Interviewer: The target is a DUF357 domain-containing protein from a Candidatus Bathyarchaeota archaeon: MRRCSGIEGGVERGCGGEAARLAELYISRVDKVLKGLTLTFKEAGGGVEEVIEEARRYLSDSRYYLGKAAYLTALAAASYAEGLLDSLRILGLIEFEWPRGGIDEA

The starting binder is a nanobody: EVQLVESGGGLVQPGGSLRLSCAASGYTSSIYAMGWYRQAPGKGREFVAAINKRGITLYADSVKGRFTISRDNSKNTVYLQMNSLRAEDTAVYYCAANIRRYRSKLYWGQGTQVTVSS

Modelled complex:
């Protein structure tokens, strides 16, 4: 059990540990890109739509595994989603930029 | 099929360092993330660290700041630099990989023993 317990009366403390925090930041970065694409999705065409939907499914899977503390599996699923989106961007089929900050802190 | 081979374990004094390596072979293009778990006697395997192809890293709280995971994509090899070792780090360390075809299944290496003892 990775839940933190606060003082009686419901003071909530940060829980989930560093691995969970970093995974959530990475997943959120990918999710922000996906949400931006939704605004232009209907102009993308059938094959591009299918790839974007596949990325959404893998990101959803990543969240599911993160909730089970399956950190390696969660990381792998989010990485696949990112790879799908980045491939479309490299081919010029969609446009976006990866959000800065968070997990990559350069 | 993916095969994982660990190396670099051994006996070290508290405060010392070790570097573990995990070489992957076989269908390595299907690996999206690799990492390390460890198992102390009488305990279950616990997550230590993970890294993906882009270099995104995750660490367990117990090792953050002391251990560094890294990857050499040209050799399909992942490293775990372990610094400031403590007795509680004593365990068998296992390399693990996740592939997209078997998203919920991990592939495991044979394990390498790390013993931290005076």
């Amino acid at each position: 059990m990775r839940r933190c317990s606060g003082i009686e009366g419901g003071v909530e403390r940060g829980c989930g540990g560093e691995a969970a925090r970093l995974a959530e930041l990475y997943i959120s970065r990918v999710d922000k890109v996906l949400k931006g694409l939704t605004l232009t999705f209907k102009e993308a065409g059938g094959g591009v739509e299918e790839v974007i939907e596949e990325a959404r499914r893998y990101l959803s899977d990543s969240r599911y595994y993160l909730g089970k503390a399956a950190y390696l599996t969660a990381l792998a699923a989010a990485s696949y989603a990112e790879g799908l989106l980045d491939s479309l961007r490299i081919l010029g089929l969609i446009e976006f930029e990866w959000p800065r900050g968070g997990i990559d802190e350069a | 099929e993916v095969q994982l081979v660990e190396s670099g374990g051994g006996l070290v004094q508290p405060g010392g360092s070790l570097r573990l390596s995990c070489a992957a072979s076989g269908y390595t293009s299907s690996i999206y993330a690799m990492g390390w778990y460890r198992q102390a006697p009488g305990k279950g395997r616990e997550f230590v660290a993970a890294i993906n192809k882009r270099g995104i890293t995750l660490y367990a709280d117990s090792v953050k700041g002391r251990f560094t995971i890294s990857r050499d994509n040209s050799k399909n090899t992942v490293y775990l630099q372990m610094n400031s070792l403590r007795a509680e780090d004593t365990a068998v360390y296992y390399c693990a990989a996740n592939i997209r075809r078997y998203r919920s299944k991990l592939y495991w290496g044979q394990g390498t023993q790390v013993t931290v003892s005076s």

Where do they meet?

Designer: On a largely helical surface. With each chain numbered sequentially, the binder's CDR2 covers target Tyr26, Leu75 and Ser79 and reaches Glu82. CDR1 rests against target Ala76 and Tyr80, CDR3 extends to Asp61 and Tyr65, and the framework meets Glu18, Ala19 and Leu72. All structures and outcomes here are predictions from modeled complexes, with nothing measured.

Interviewer: The opening round changes the binder with p.Arg54Lys, p.Ile56Asn, p.Asn98Leu and p.Arg100Val. What happens?

Designer: It is a large predicted loss. The original side chains form a salt bridge to target Glu82, a hydrophobic contact with Leu75, a hydrogen bond to Thr73 and a contact with Tyr80, respectively. The variant has no reliable pose, so I can't say which disturbance matters.

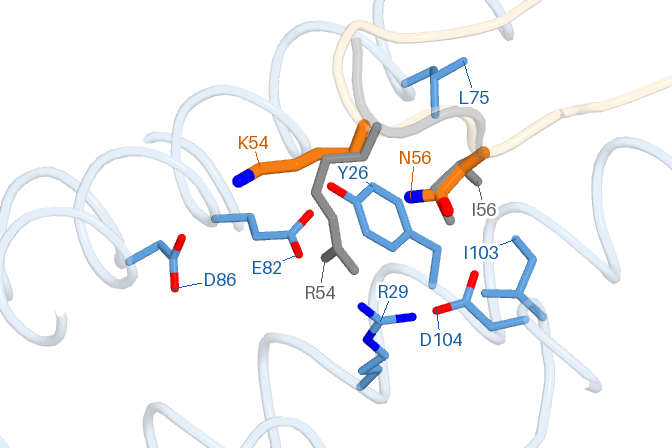
Swaps p.Arg54Lys and p.Ile56Asn, laid onto the earlier pose near target Tyr26, Leu75 and Glu82, with old side chains gray, new ones orange and target residues blue. Only one of the repeated predictions is pictured each time, with dashes for its possible hydrogen bonds; the text counts only contacts that most of the models share.

Interviewer: What about p.Arg54Asp with p.Arg103Thr?

Designer: That ranks far worse than the starting design, our incumbent. Binder Arg54 pairs with target Glu82, whereas aspartate puts negative charge beside it. Binder Thr103 loses arginine's salt bridge to target Asp61 and only grazes Tyr65 and Thr73. Repulsion and lost attraction probably both contribute.

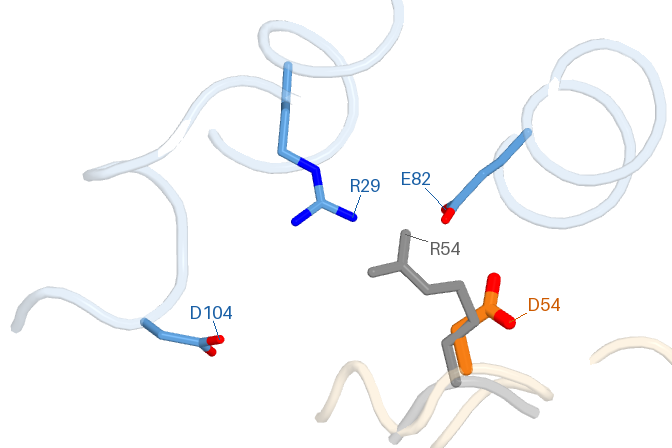
Swap p.Arg54Asp beside target Arg29, Glu82 and Asp104.

Interviewer: And p.Asn98Tyr with p.Arg103Asn?

Designer: Predicted binding is reduced. Binder Tyr98 lies against target Thr73 and Ala76 but drops the hydrogen bond to Thr73. Binder Asn103, short and neutral, holds no lasting contact. A new salt bridge from binder Arg54 to target Asp86 apparently doesn't compensate.

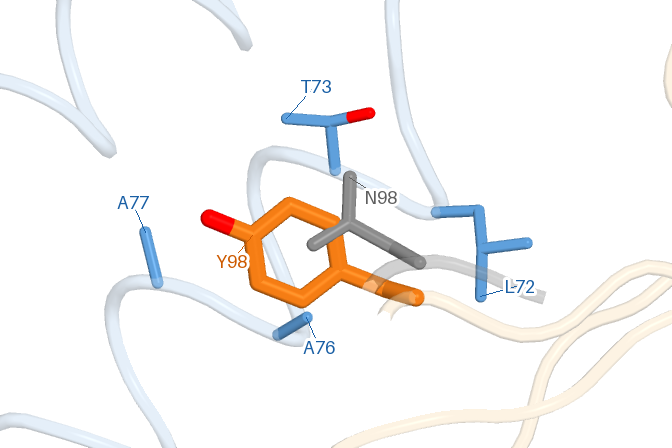
Swap p.Asn98Tyr among target Leu72, Thr73 and Ala76.

Interviewer: Next come p.Arg54Asn, p.Asn98Lys, p.Ser104Met and p.Leu106Tyr.

Designer: They come out far behind in the prediction, with no dependable placement. The binder gives up the charge facing target Glu82 and enlarges residues beside Thr73, Tyr65 and Leu72. Crowding is possible, but no contacts confirm it.

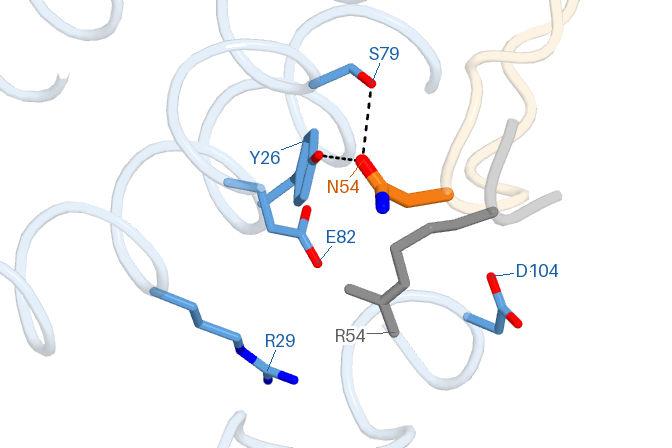
Swap p.Arg54Asn near target Arg29, Ser79 and Glu82.

Interviewer: How do p.Leu58Arg, p.Ala97Gly, p.Asn98Ala and p.Arg103Tyr fare?

Designer: Far worse in the ranking, and the pose is uncertain. Binder Leu58 normally nestles among target Ala19, Leu22, Ala23, Tyr71 and Leu75, a hydrophobic patch that should suit a charge poorly. The side chains bonding to target Thr73 and Asp61 also go, so blame can't be assigned.

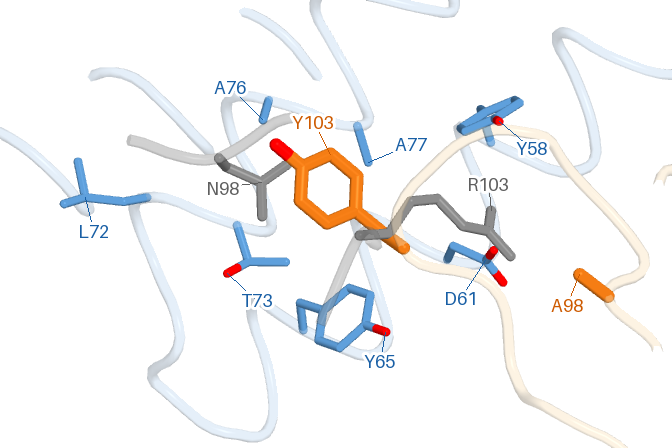
Swaps p.Arg103Tyr and p.Asn98Ala near target Tyr58, Asp61 and Thr73.

Interviewer: Take p.Ala33His, p.Asn52Leu, p.Tyr59Trp and p.Asn98Leu.

Designer: The predicted loss is large, without a trustworthy complex. Binder Ala33 fits against target Leu72, Leu75 and Ala76, where histidine may lack room. Neither leucine can reproduce its asparagine's side-chain hydrogen bonds. Binder Tyr59 holds target Ala19 through the backbone, which tryptophan could in principle preserve.

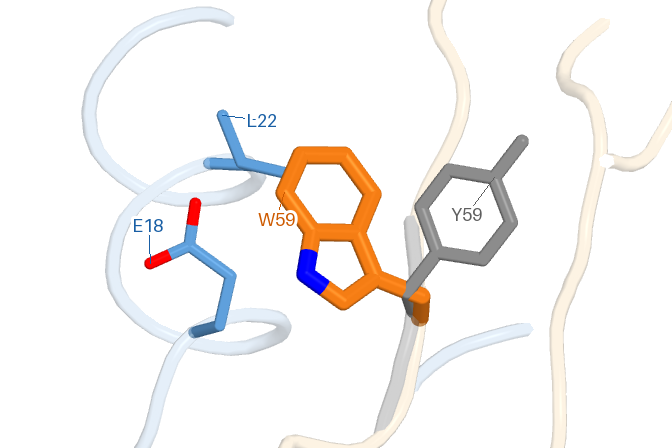
Swap p.Tyr59Trp, laid onto the earlier pose by target Glu18 and Leu22.

Interviewer: What do p.Tyr32Leu and p.Ile56Val do?

Designer: They give a predicted gain and become the incumbent. Binder Leu32 meets target Ala76 and Tyr80 as tyrosine did. Binder Val56 keeps target Tyr26 and Leu75 but loses Ile103. Smaller hydrophobic side chains may fit more easily, though the contacts don't explain the gain.

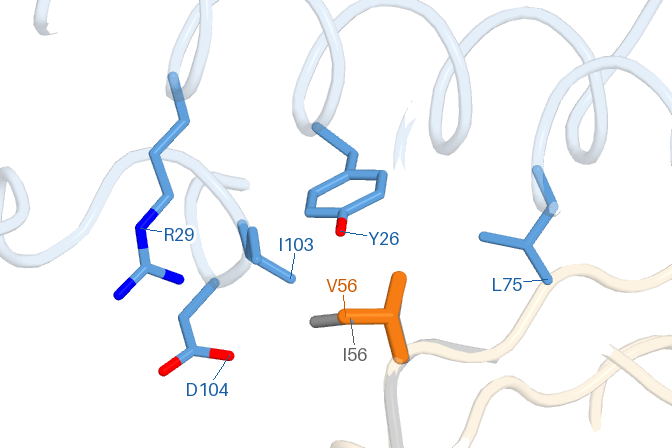
Swap p.Ile56Val near target Tyr26, Leu75 and Ile103.

Interviewer: On that background, p.Val56Arg, p.Thr57Asp, p.Tyr59Arg and p.Asn98Ser?

Designer: Predicted binding is improved, and all of them carry forward. Binder Arg56 leaves target Leu75 but stays against Tyr26 and forms salt bridges with Glu82 and Asp104. Binder Arg59 keeps the backbone bond to target Ala19 and adds a salt bridge to Glu18. Binder Asp57 gains a backbone hydrogen bond to target Tyr26, while binder Ser98 makes only light contact. I infer that reaching the acidic residues outweighs the nearness of target Arg29 and Arg21, though no swap is isolated.

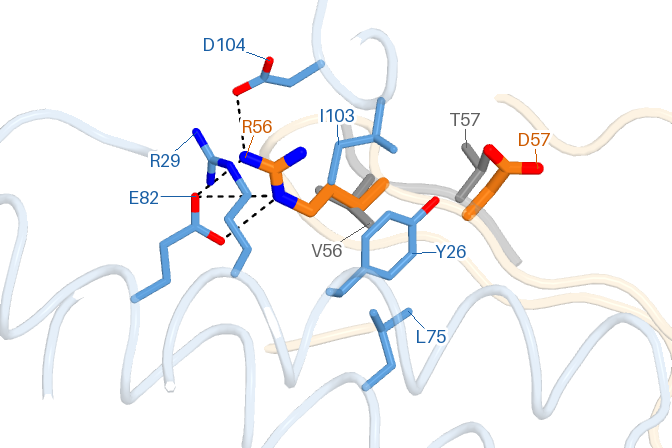
Swaps p.Val56Arg and p.Thr57Asp near target Tyr26, Arg29, Glu82 and Asp104.

Interviewer: Then p.Leu32Ile with p.Ala33Ser?

Designer: The pair ranks worse than the incumbent. Binder Ile32 keeps target Ala76 but loses Tyr80, perhaps because it branches closer to the backbone. Binder Ser33 adds a hydrogen bond to the backbone of target Leu72, yet binder Leu106 slips off that residue. The extra bond may not repay the lost packing.

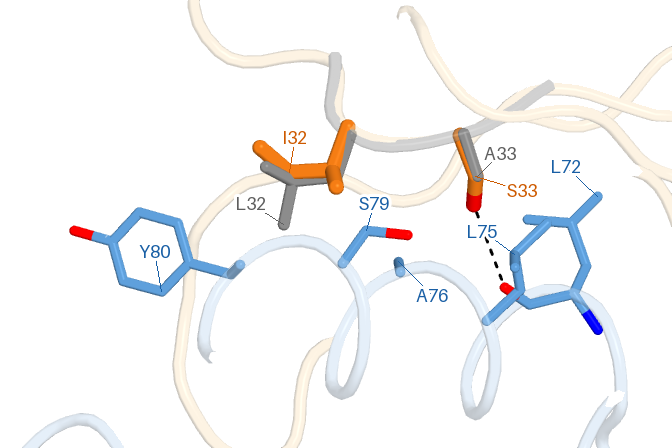
Swaps p.Ala33Ser and p.Leu32Ile against target Leu72, Ala76 and Tyr80.

Interviewer: And p.Ala33Ile with p.Ser104Asp?

Designer: Predicted binding is sharply reduced, and no clear pose emerges. Isoleucine may be too bulky for alanine's place against target Leu75 and Ala76. Aspartate also adds charge where serine meets target Tyr65, so either could be responsible.

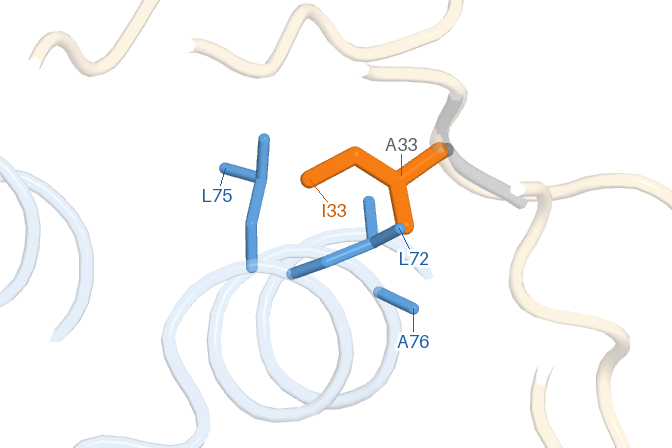
Swap p.Ala33Ile, laid onto the earlier pose against target Leu72, Leu75 and Ala76.

Interviewer: This round has p.Asn52Gly, p.Lys53Arg, p.Arg54Met and p.Tyr102Ser.

Designer: It comes out ahead in the prediction and takes over as incumbent. Binder Met54 trades salt bridges with target Glu82 and Asp86 for packing along Ser79, Glu82 and Gly83. Binder Gly52 gives up the hydrogen bond to target Ser79, binder Arg53 just brushes that residue, and position 102 stays without stable contact. Plausibly glycine makes room for methionine to lie along the helix, while binder Arg56 still pairs with target Glu82.

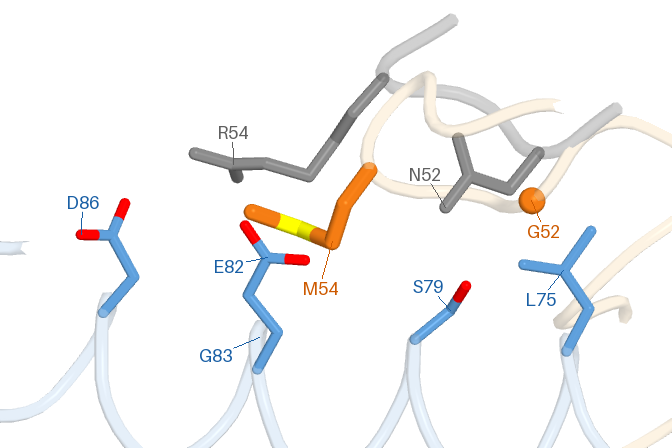
Swaps p.Arg54Met and p.Asn52Gly near target Ser79, Glu82 and Gly83.

Interviewer: What of p.Gly35Thr, p.Arg56Gly, p.Arg100Leu and p.Leu106Asp?

Designer: A large predicted loss, with the binder's position unresolved. Glycine removes the side chain spanning target Tyr26, Ile103 and Glu82, and aspartate puts a charge by hydrophobic target Leu72. The swaps at 35 and 100 also alter what faces target Leu72 and Tyr80, leaving several suspects.

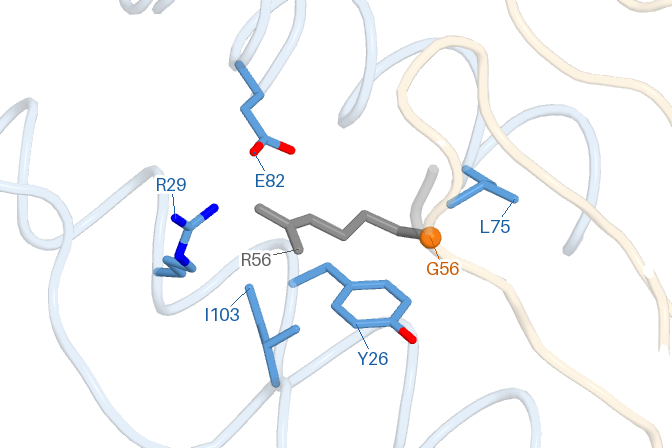
Swap p.Arg56Gly, laid onto the earlier pose near target Tyr26, Glu82 and Ile103.

Interviewer: Suppose it is p.Arg56Trp with p.Asp57Ile.

Designer: That ranks far worse and yields no credible pose. Tryptophan cannot make arginine's salt bridge to target Glu82, and isoleucine might disturb the backbone bond from binder position 57 to target Tyr26. Smaller hydrophobic residues served at 56 earlier, so bulk may matter alongside charge.

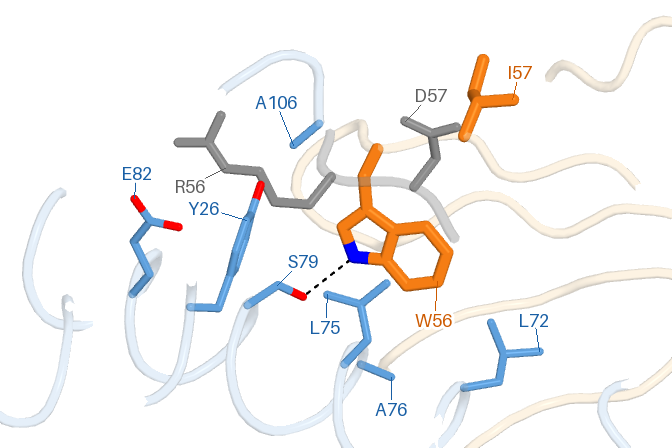
Swaps p.Arg56Trp and p.Asp57Ile with target Tyr26, Leu75 and Glu82.

Interviewer: How about p.Leu32Pro and p.Ser98Arg?

Designer: They fall far behind in the prediction. Binder Pro32 still meets target Ala76 and Tyr80, and binder Arg98 gains a salt bridge to target Glu8 and a hydrogen bond to Thr73. However, binder Met54 shifts from target Ser79 and Gly83 toward Asp86. The contacts don't account for so large a drop; proline may strain CDR1, or arginine may displace the binder.

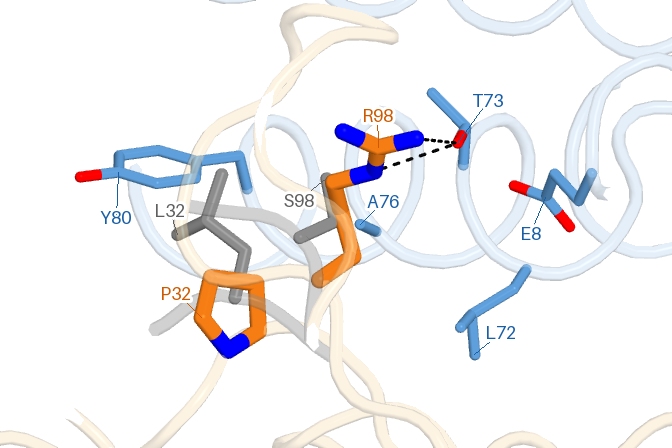
Swaps p.Ser98Arg and p.Leu32Pro near target Glu8, Thr73, Ala76 and Tyr80.

Interviewer: And p.Arg59Tyr with p.Ser98Gly?

Designer: Predicted binding is reduced. Binder Tyr59 retains the backbone bond to target Ala19 but loses the salt bridge to Glu18. Binder Gly98 gives up only a faint touch on target Thr73, and binder Arg56 leaves target Ile103. The missing salt bridge seems the likeliest cause.

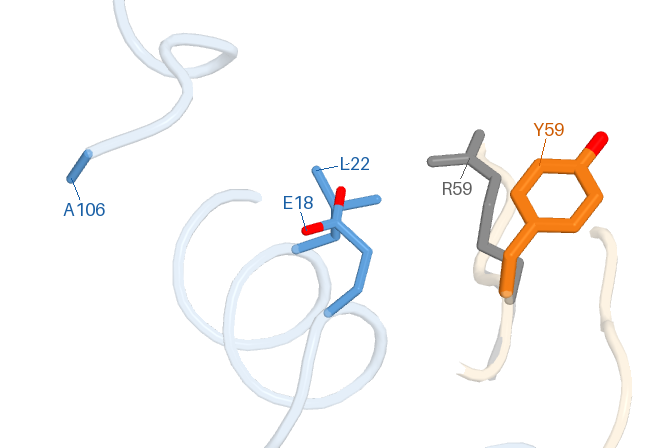
Swap p.Arg59Tyr beside target Glu18 and Leu22.

Interviewer: What follows from p.Ile51Leu and p.Leu106Phe?

Designer: A predicted loss. Binder position 51 still skims target Leu75, and binder Phe106 meets target Leu72 as leucine did. Binder Ser98 moves closer to target Leu72, while binder Arg56 loses target Ile103. These small shifts offer no clear explanation.

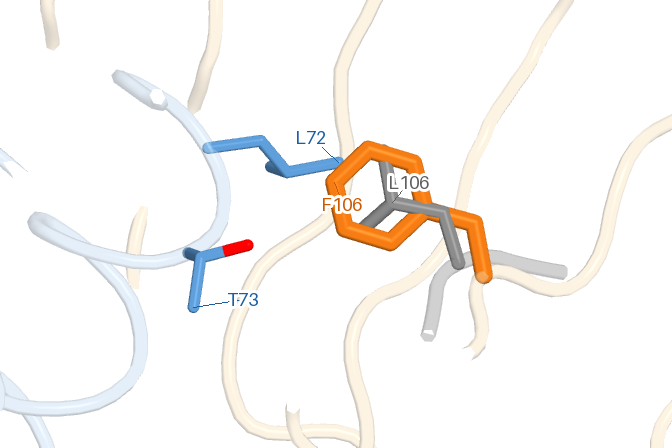
Swap p.Leu106Phe near target Leu72 and Thr73.

Interviewer: Consider p.Leu32Arg, p.Arg59Tyr, p.Ser98Gly and p.Ser104Gly.

Designer: The variant ranks far worse than the incumbent. The swaps at 59 and 98 alone cost less, which implicates the other two. Binder Arg32 keeps target Ala76 and Tyr80 but brings charge to a nonpolar spot. Binder Gly104 trades packing against target Tyr65 for a backbone hydrogen bond. CDR3 may loosen, since binder Arg103 loses its salt bridge to target Asp61 and binder Leu106 leaves target Leu72.

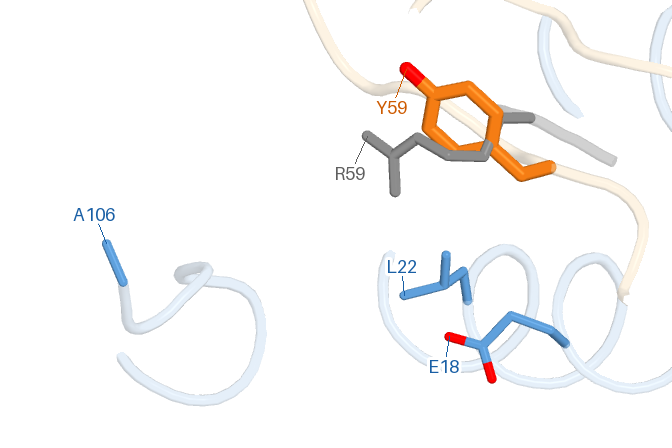
Swap p.Arg59Tyr with target Glu18, Leu22 and Ala106.

Interviewer: Which design is best overall?

Designer: The incumbent from the round that introduced binder Met54: EVQLVESGGGLVQPGGSLRLSCAASGYTSSILAMGWYRQAPGKGREFVAAIGRMGRDLRADSVKGRFTISRDNSKNTVYLQMNSLRAEDTAVYYCAASIRRSRSKLYWGQGTQVTVSS

It ranks far better than the start, with a confidently predicted interface. It carries p.Tyr32Leu, p.Asn52Gly, p.Lys53Arg, p.Arg54Met, p.Ile56Arg, p.Thr57Asp, p.Tyr59Arg, p.Asn98Ser and p.Tyr102Ser.

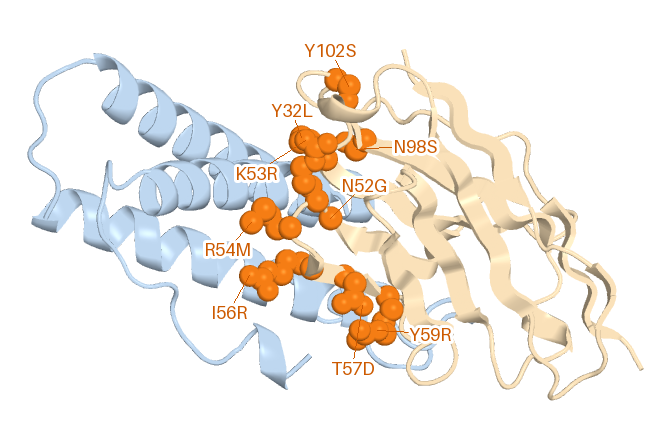
The whole final complex, with the target pale blue, the binder pale orange and side chains differing from the start as orange spheres.

Interviewer: So what does this target want from a binder?

Designer: The predictions favor a hydrophobic center bordered by positive charges. Binder Leu58 fills the patch around target Leu22, Tyr71 and Leu75. Binder Leu32 covers target Ala76 and Tyr80, with a small Ala33 alongside. Binder Phe47 meets target Ala19 and Tyr71, Tyr37 and Leu106 cover target Leu72, and Met54, accompanied by Gly52, lies along target Ser79 to Gly83.

Around that center, they favor binder Arg56 for target Glu82, Arg59 and Lys64 for target Glu18, and Arg103 for target Asp61, with backbone hydrogen bonds at binder 57 and 59 and serine at 98 and 104.

They disfavor variants with bulk at binder 33 or 98, acid at 54, charge at 32, 58 or 106, or no arginine at 103. Those swaps always come with others, so each warning is an inference.